Q: The target is a TfoX/Sxy family protein from Xanthomonadales, and the binder is a nanobody. Both are numbered straight along the chain shown.

Target sequence: MTQGRASKTNLASEYVAYIADQLSAHREVQVKRFFGGVALLANNIQFAIIMKDTLYFCVHPDNRQHYLDRGMGPFTYQTAKGTVSVQRYYEVPADILEDSEILASWMDIAMVDARQ

Starting nanobody sequence: QVQLVESGGGSVQAGGSLRLSCAASGQIPDDYARGWFRQAPGKEREGVAALIARLGRTYYADSVKGRFTVSLDNAKNTVYLQMNSLKPEDTALYYCAAFRFDVETGIPTFSDAYWGQGTQVTVSA

Computed backbone of the complex, before any changes:
């Protein structure tokens, strides 16, 4: 099998840097690497996490439908006891990542939601 | 107001040991984890070890597992990091932290975290 991709560690570092660059065009972002993932903060507010090369924004229940309408779901992971669903964090659609004005709007909403 | 004060940093040769201490002034909320982060020049701050006293659970970065041990002395309100078999790659500014940890989801939240000023650890080859 021909492998044409970078190692998992290299891809994770590149993705985090890419996302931080995209968001920093709008607001200064601090990155904190923790066990199993990355937390993103702006103005000392944790509005996002990155898990396994996927960006999730903090979502208040009142705004959850905004993500569901785009076919996005919460961050999930597997344990010996079954699937854990992290309802506080929803995947950001790929097309939003490509539009800096829309991304900035979603980031601001996530910052508000993170405070609630 | 809670203040965290680190001590125990210093210089050591590879293979050596150091013990870091972090004394807390004031009461840390029961749902907070206590732990250690480190930051090498030009790198992002990364989690090293954490302890959730209420559950007796500890977490370690893969790079330090088996070499570092986090512990808590409740009477002294002090968290420790025992660092054995030190490598040059462990050279960094080590920060003590107290932060919310959601035990149901396993997700930390750093928005209201308490941080110490940092203590330098230097490991020479």
């Amino acid at each position: 099998m021909t492998q044409g991709r970078a190692s998992k560690t290299n891809l994770a570092s590149e993705y985090v840097a890419y996302i931080a660059d995209q968001l920093s065009a709008h607001r200064e972002v601090q990155v904190k690497r923790f066990f199993g993932g990355v937390a993103l903060l702006a103005n000392n507010i944790q509005f996002a996490i990155i898990m396994k090369d996927t960006l999730y924004f903090c979502v208040h229940p009142d705004n959850r439908q905004h993500y569901l309408d785009r076919g996005m779901g919460p961050f999930t992971y597997q344990t010996a006891k079954g699937t854990v669903s992290v309802q506080r964090y929803y995947e950001v659609p790929a097309d939003i990542l490509e539009d800096s004005e829309i991304l900035a709007s979603w980031m601001d909403i996530a910052m508000v939601d993170a405070r609630q | 107001q809670v203040q965290l004060v680190e001590s125990g940093g210093g210089s050591v040769q590879a293979g050596g040991s150091l013990r870091l201490s972090c004394a807390a002034s004031g009461q840390i909320p029961d749902d907070y984890a206590r732990g250690w982060f480190r930051q090498a020049p030009g790198k992002e701050r990364e989690g090293v070890a954490a302890l959730i006293a209420r559950l007796g659970r500890t977490y370690y970065a893969d790079s330090v597992k088996g070499r570092f041990t986090v512990s808590l002395d409740n009477a002294k309100n002090t968290v420790y990091l025992q660092m054995n078999s030190l490598k040059p790659e462990d050279t960094a500014l080590y920060y003590c932290a107290a932060f919310r940890f959601d035990v149901e989801t396993g997700i930390p939240t750093f928005s209201d975290a308490y941080w110490g000023q940092g203590t330098q650890v230097t490991v020479s080859a």

How should the results be read?

A: As computer predictions throughout: the structures and the binding outcomes are calculated, and neither has been measured.

Q: Take Tyr59Glu + Phe110Leu first. Tyr59 is in CDR2 and Phe110 in CDR3. Does this mutant make the binder stickier to the target?

A: No, it is predicted to be less sticky, so the starting nanobody remains the working design. The binder's Tyr59 lies against the target's Phe35, and Glu59 still touches it. Phe110 contacts the target's Lys32, Phe34 and Ala39, while its backbone hydrogen-bonds to Gln46; Leu110 keeps only Lys32 and that hydrogen bond. The binder's Glu46 gains a contact with the target's Arg33. A charged glutamate is probably a poorer partner for Phe35 than an aromatic tyrosine, but the pair doesn't show which replacement does the harm.

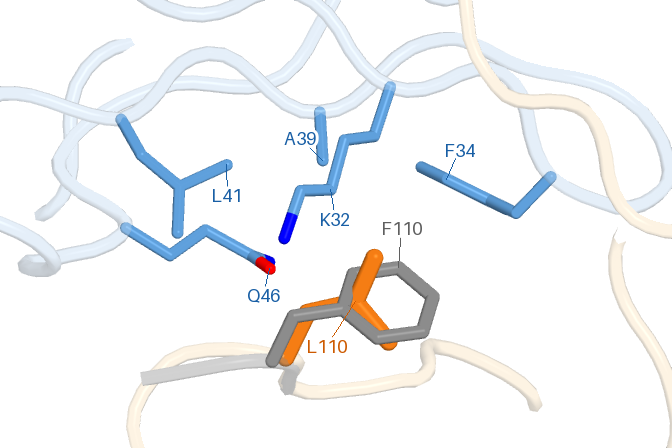
Close-up of Phe110Leu, with the old side chain in gray, the new one in orange and the target's Lys32, Phe34, Ala39, Leu41 and Gln46 in blue. Dashes in these pictures mark polar contacts in a single prediction; the discussion ignores those that don't recur across predictions.

Q: Now Thr109Ile + Phe110Leu, two neighbours in CDR3. Rank the mutant against the working design: which binds the target more strongly?

A: The working design, by a wide predicted margin, and it stays in place. Position 109 only grazes the target's Gln46, as threonine or as isoleucine. Leu110 again gives up Phe34 and Ala39 while keeping Lys32 and the backbone hydrogen bond to Gln46. There are gains too: the binder's Glu104 forms a backbone hydrogen bond to Tyr77, and its Ile107 reaches Ile49. The contacts don't account for so large a drop.

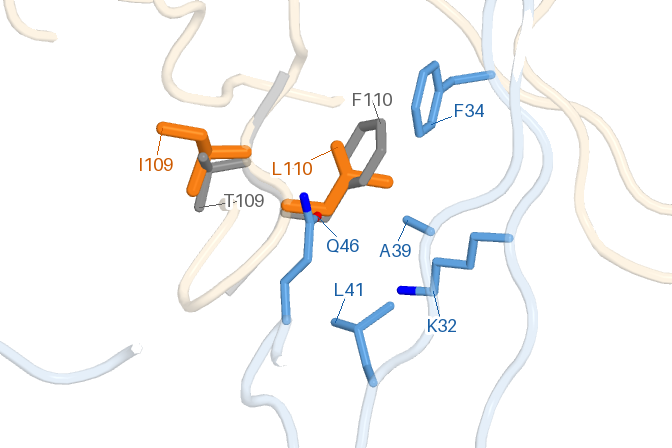
Close-up of Thr109Ile and Phe110Leu beside the target's Lys32, Phe34, Ala39, Leu41 and Gln46.

Q: What consequence does Ile107Val + Ser111Gly, also in CDR3, have for binding?

A: Binding is predicted to become much weaker, and the starting nanobody is kept. Ile107 sits against the target's Phe75 and Val86; the shorter Val107 holds only Val86. The side chain of Ser111 hydrogen-bonds to the backbone of Gln46, and glycine has no side chain to do so. The binder's Phe37, Phe99 and Phe101 all gain contact with the target's Phe34, yet this doesn't rescue the mutant. A likely reason is the combined loss of greasy contact and a hydrogen bond, with the shares unknown.

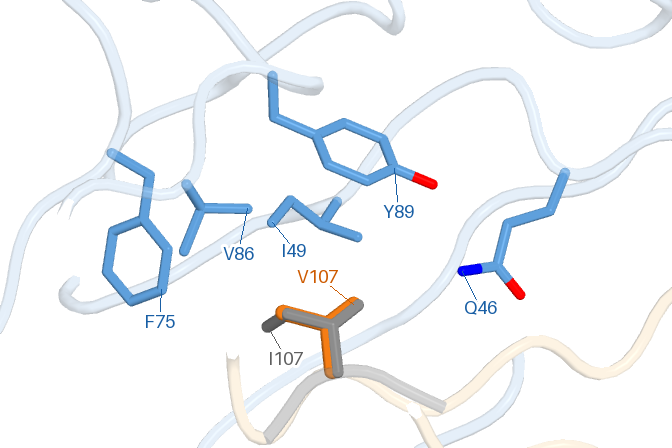
Close-up of Ile107Val with the target's Gln46, Ile49, Phe75, Val86 and Tyr89.

Q: Next is Thr109Asp + Ser111Thr, in the same loop. Does it weaken binding?

A: No, it is predicted to strengthen it, so both replacements are carried forward. Asp109 touches Gln46 as lightly as Thr109 did. Thr111 keeps the side-chain hydrogen bond to the backbone of Gln46 and adds a contact with the target's Ile45. The binder's unchanged Phe110 also reaches Leu41. Threonine's extra methyl group plausibly suits Ile45, though what Asp109 contributes can't be separated out.

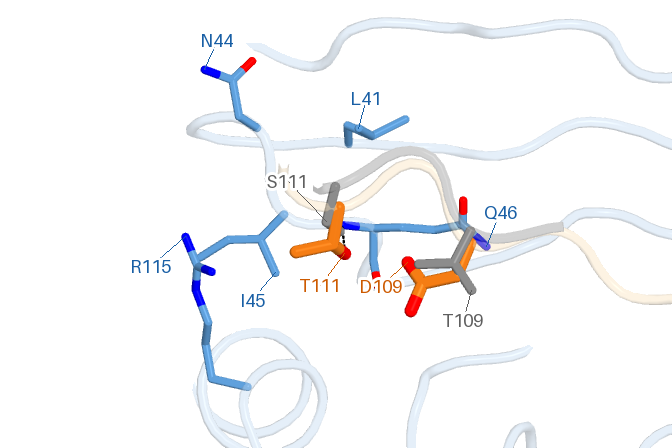
Close-up of Thr109Asp and Ser111Thr with the target's Leu41, Asn44, Ile45, Gln46 and Arg115.

Q: With Asp109 and Thr111 in the working design, consider Phe110Asn + Asp112Glu. Is this bad news for binding?

A: Yes, predicted binding suffers badly, and neither replacement is kept. In the working design, Phe110 contacts the target's Lys32, Phe34, Ala39 and Leu41, and its backbone hydrogen-bonds to Gln46. Asp112 pairs backbone to backbone with Asn44 and forms a salt bridge with Arg115. The model can't place the mutant reliably, so its new contacts can't be read. Polar asparagine is probably a poor substitute for phenylalanine here; glutamate keeps the charge but is longer, and its effect is not isolated.

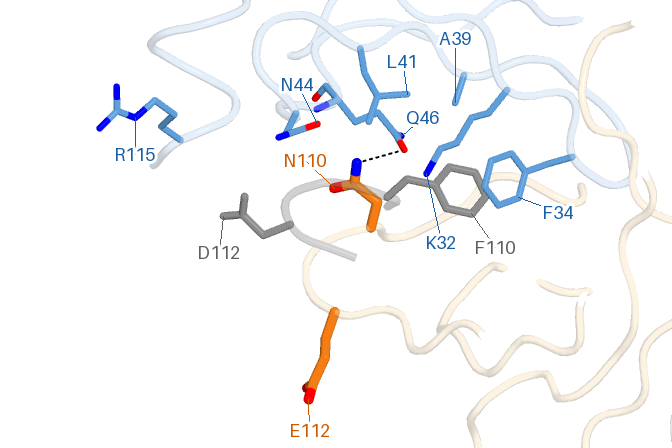
Close-up of Phe110Asn and Asp112Glu with the target's Lys32, Phe34, Ala39, Leu41, Asn44, Gln46 and Arg115.

Q: Claim: the Ala50Ser + Gly106Ser mutant, changed in CDR2 and CDR3, is a better binder than the working design. Agree or disagree?

A: Disagree; the two are predicted to be about equal, and the working design is unchanged. Ser50 touches the target's Phe35 just as Ala50 does, and position 106 stays at the edge of Tyr77 with either residue. Both replacements are small, which probably explains why so little shifts.

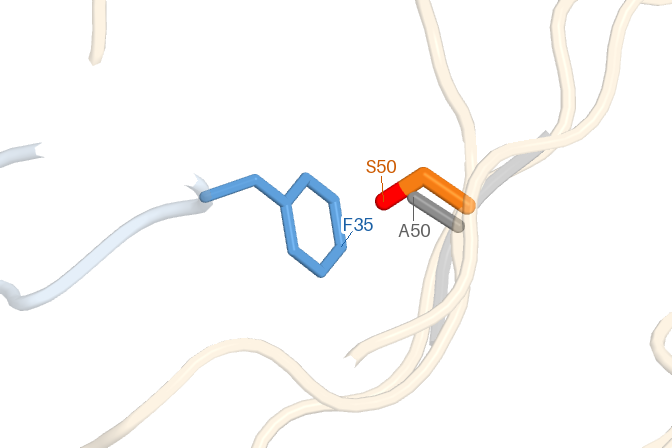
Close-up of Ala50Ser with the target's Phe35.

Q: Does Ile107Arg + Asp109Asn, both in CDR3, make the binder stickier?

A: No, far less sticky by prediction, so Ile107 and Asp109 stay. Ile107 now nestles among the target's Ile49, Phe75, Val86 and Tyr89, while Asp109 only skims Gln46. The mutant has no reliably modelled position, so its contacts are unknown. A charged arginine is likely to be costly in such a greasy setting, although the loss of Asp109's charge could also matter.

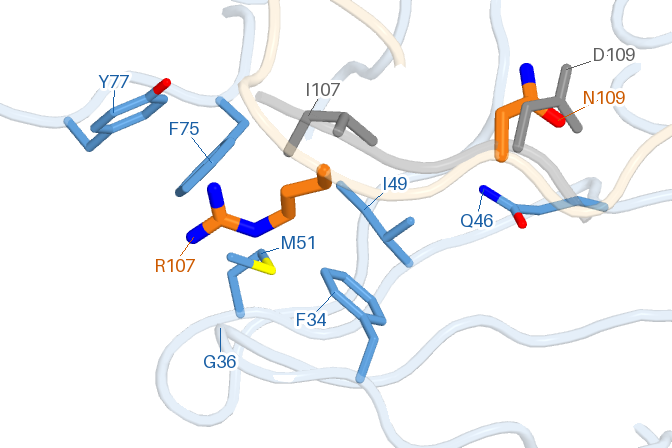
Close-up of Ile107Arg and Asp109Asn, laid onto the earlier design's pose, with the target's Phe34, Gly36, Gln46, Ile49, Met51, Phe75 and Tyr77.

Q: Glu104Asp is a single replacement at the start of that stretch of CDR3. Which binds more strongly, the mutant or the working design?

A: Neither; they are predicted to be equivalent, and Glu104 is retained. Either residue makes only marginal contact with the target's Val84. The replacement also keeps the negative charge, so a small effect is unsurprising.

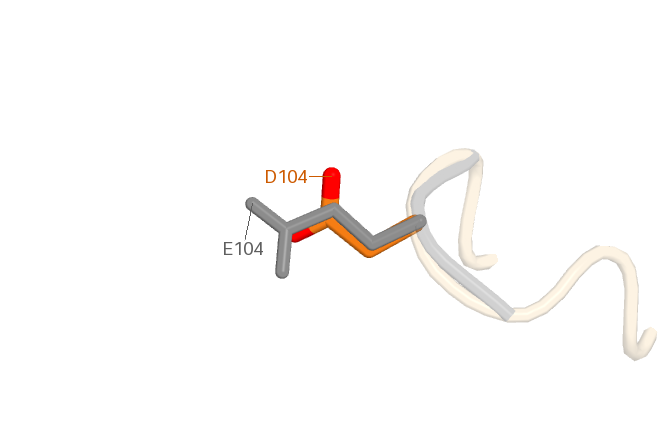
Close-up of Glu104Asp, with no target residue close enough to be drawn.

Q: What consequence does Thr105Glu + Ile107Ser have?

A: Predicted binding becomes far weaker, and the working design stands. Glu105 keeps Thr105's backbone hydrogen bond to Tyr77 and its contact with Val86, and its side chain adds a hydrogen bond to the backbone of Gln87. Ser107, however, loses the target's Ile49, Phe75 and Tyr89, keeping only a slight touch on Val86. The small, polar serine probably can't replace isoleucine's greasy contact, but Glu105 may share the blame.

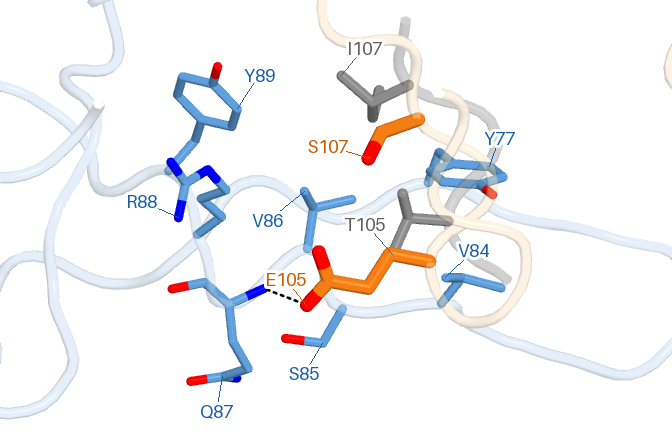
Close-up of Thr105Glu and Ile107Ser with the target's Tyr77, Val84, Ser85, Val86, Gln87, Arg88 and Tyr89.

Q: Position 105 can also be tested by itself. Does Thr105Leu weaken binding?

A: Yes, it is predicted to, so threonine stays. The listed contacts are the same before and after: a backbone hydrogen bond to the target's Tyr77 and side-chain contact with Val86. They leave the loss unexplained.

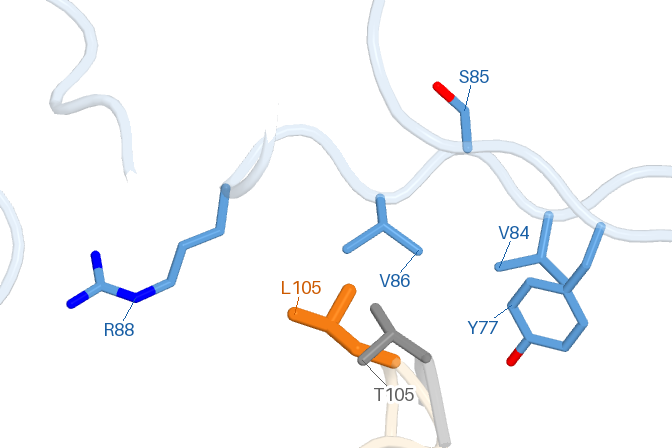
Close-up of Thr105Leu with the target's Tyr77, Val84, Ser85, Val86 and Arg88.

Q: Phe110Leu returns, this time alone and alongside Asp109 and Thr111. Is it bad news for binding?

A: No, good news: predicted binding rises, and Leu110 joins the working design. Leucine gives up the target's Phe34, Ala39 and Leu41 but keeps Lys32 and the backbone hydrogen bond to Gln46. Meanwhile, the binder's Arg45 no longer sits close to the like-charged Lys32, and that eased repulsion may help. The result also casts suspicion on Glu59 and Ile109, leucine's partners in the two earlier losing mutants, although the surrounding sequence has changed since then.

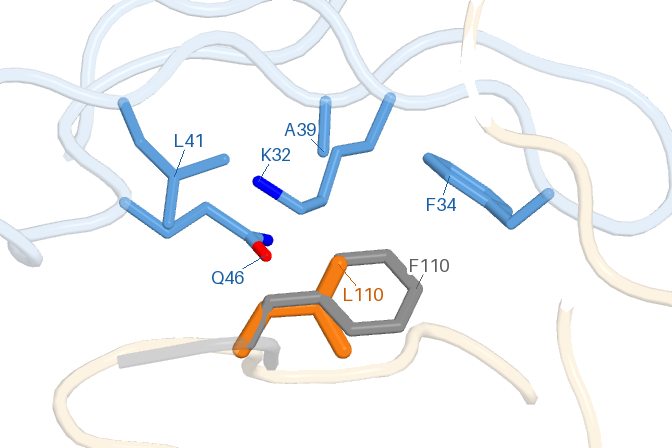
Close-up of Phe110Leu with the target's Lys32, Phe34, Ala39, Leu41 and Gln46.

Q: Claim: the Thr105Trp + Pro108Trp mutant, with two large aromatics in CDR3, is a better binder than the working design. Agree or disagree?

A: Disagree; it is predicted to bind far worse, and neither tryptophan is kept. Trp105 loses the target's Tyr77 and Val86 and touches Gln87 instead, while the binder's Gly106 picks up a backbone hydrogen bond to Tyr77. Trp108 keeps Pro108's contact with Phe34 and its backbone hydrogen bond to Gln46, and adds Phe35. The added bulk may disturb how the loop sits, but the pair doesn't reveal which tryptophan matters more.

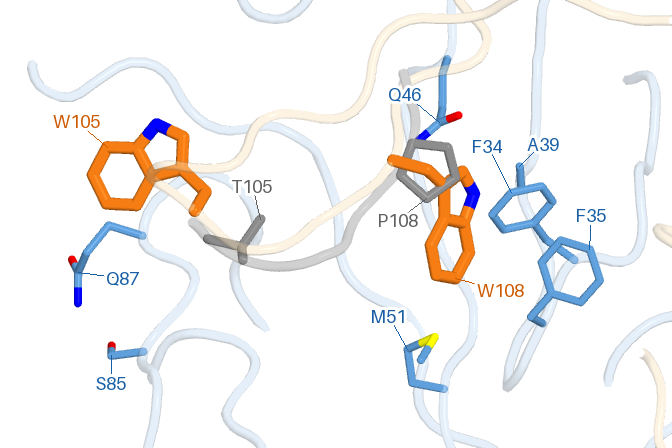
Close-up of Thr105Trp and Pro108Trp with the target's Phe34, Phe35, Ala39, Gln46, Met51, Ser85 and Gln87.

Q: Does Ala50Lys + Asp109Ser, in CDR2 and CDR3, make the binder stickier?

A: No, much less sticky by prediction, so Ala50 and Asp109 remain. Lys50 still touches the target's Phe35, and Ser109 still grazes Gln46. Elsewhere, the binder's Tyr59 loses Phe35, its Asp112 loses the salt bridge with Arg115, and its Arg45 again lies near the like-charged Lys32. A charged lysine is probably ill suited to an aromatic neighbour, though Ser109's part remains open.

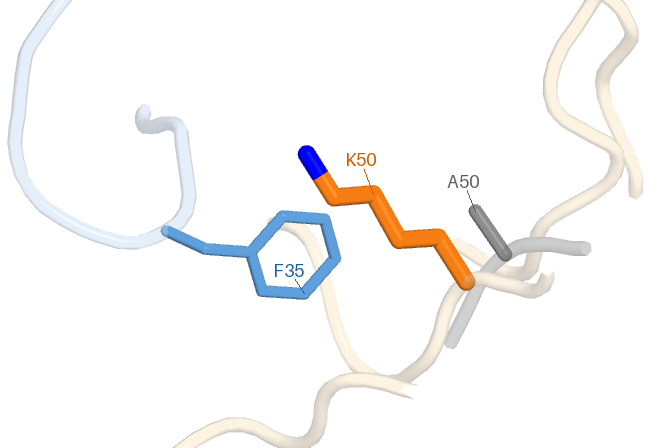
Close-up of Ala50Lys with the target's Phe35.

Q: Rank Ala50Met + Gly106Asn, at two positions already seen, against the working design.

A: The mutant is predicted to be stronger, and both replacements are carried forward. Met50 touches the target's Phe34 as well as Phe35, whereas Ala50 reaches only Phe35. Asn106, like Gly106, barely meets Tyr77. The binder's Ala61 gains Phe35 and its Ile107 gains Tyr89. Methionine's longer, greasy side chain plausibly suits the two phenylalanines; any help from Asn106 is unproven.

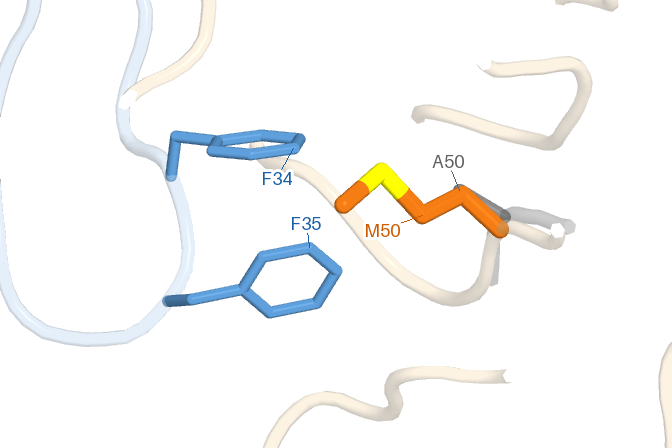
Close-up of Ala50Met with the target's Phe34 and Phe35.

Q: With Met50 and Asn106 now included, what consequence does Pro108Leu + Leu110Gly have?

A: Predicted binding becomes far weaker, and the working design is kept. Pro108 contacts the target's Phe34, Leu110 contacts Lys32 and Leu41, and the backbone of each hydrogen-bonds to Gln46. The mutant can't be positioned reliably, so the fate of these contacts is unclear. Glycine certainly removes leucine's side chain, which is one likely cause, but Leu108 may contribute.

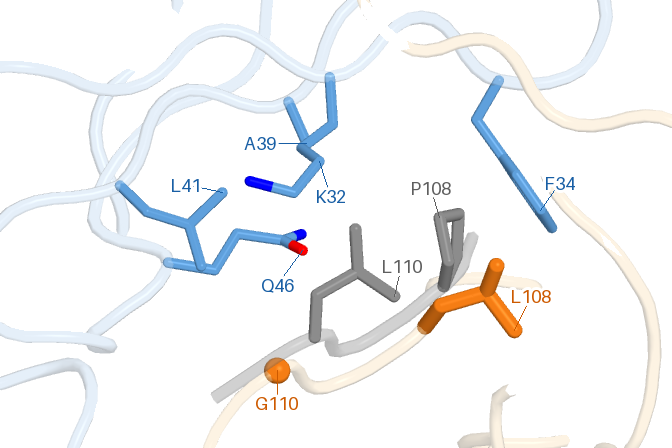
Close-up of Pro108Leu and Leu110Gly, laid onto the earlier design's pose, with the target's Lys32, Phe34, Ala39, Leu41 and Gln46.

Q: Does Phe101Leu + Asn106Phe, again in CDR3, weaken binding?

A: Yes, it is predicted to, so Phe101 and Asn106 stay. Phe101 rests on the target's Phe34, but Leu101 makes no lasting contact. Phe106 gains nothing beyond the same faint touch on Tyr77. The binder's Tyr59 also loses Phe35, and its Leu110 loses Leu41. Losing an aromatic partner for Phe34 is a reasonable explanation, though not an isolated one.

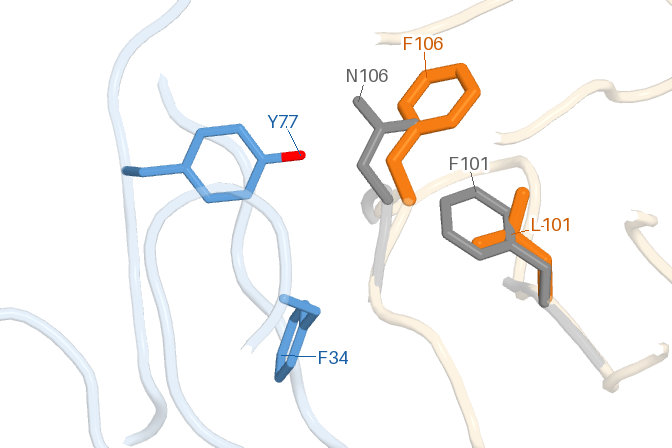
Close-up of Phe101Leu and Asn106Phe with the target's Phe34 and Tyr77.

Q: And Pro108Thr + Leu110Val: is that bad news for binding?

A: Yes, predicted binding suffers badly, and the working design holds. Thr108 keeps Phe34 and the backbone hydrogen bond to Gln46. Val110 also keeps its backbone hydrogen bond to Gln46 and its contact with Leu41, but exchanges Lys32 for Phe34. Around them, the binder's Met50 and Phe101 lose Phe34, and Ile107 loses Tyr89. These scattered losses may explain the drop, without showing which replacement starts it.

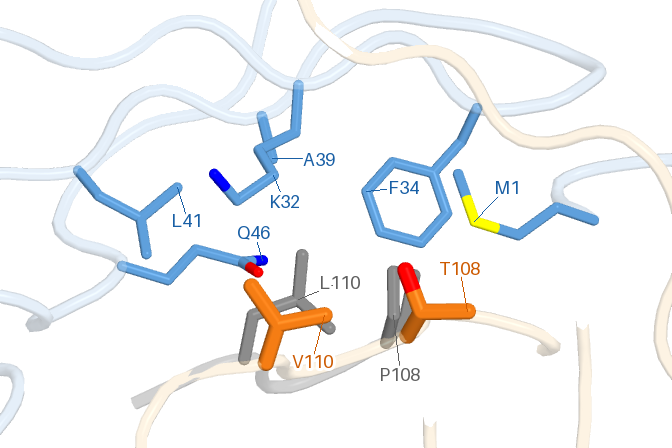
Close-up of Pro108Thr and Leu110Val with the target's Met1, Lys32, Phe34, Ala39, Leu41 and Gln46.

Q: Which design is best overall?

A: The one carrying Ala50Met + Gly106Asn + Thr109Asp + Phe110Leu + Ser111Thr. It is predicted to bind far better than the starting nanobody.

Final nanobody sequence: QVQLVESGGGSVQAGGSLRLSCAASGQIPDDYARGWFRQAPGKEREGVAMLIARLGRTYYADSVKGRFTVSLDNAKNTVYLQMNSLKPEDTALYYCAAFRFDVETNIPDLTDAYWGQGTQVTVSA

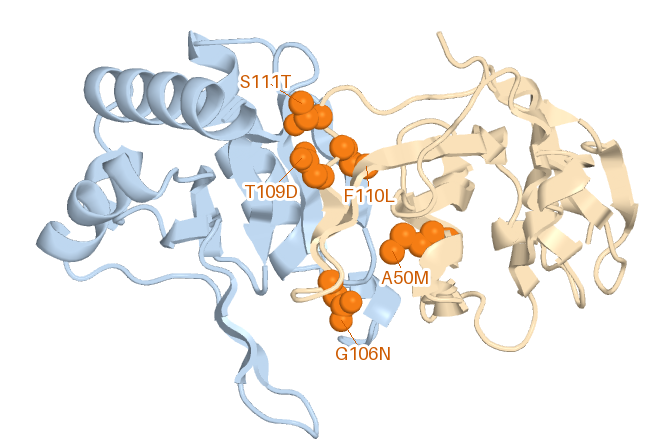
The whole final complex, with the target in pale blue, the binder in pale orange and the side chains that differ from the start as orange spheres.

Q: What does this target want from a binder?

A: The predictions favor a greasy, well-fitted CDR3 with a few polar anchors. Ile107 faces the target's Phe75, Val86 and Tyr89; valine, serine and arginine there all belong to much weaker mutants, though always with a second replacement. At 110, leucine is favored by itself in the improved loop, while asparagine, glycine and valine appear only in losing pairs. Keep Pro108 and Phe101 near Phe34, with the caution that their replacements were also tested in pairs.

At 50, a long, greasy methionine looks suited to Phe34 and Phe35; serine is tolerated in place of alanine, and lysine is best avoided. Tyr59 also serves Phe35. Thr105 is worth keeping, since leucine alone weakens predicted binding.

For polar contacts, Thr111 offers a hydrogen bond to the backbone of Gln46 plus contact with Ile45, and Asp112 pairs with Arg115. In the framework, Glu44 forms a salt bridge with Arg33, while Arg45 and Gly47 make backbone hydrogen bonds to it; none of these three was varied. Asp109 is in the best design, but its light contact doesn't explain why. Positions 104 and 106 seem more forgiving of small changes. Above all, avoid placing charge against the greasy patches or trimming the side chains that fill them.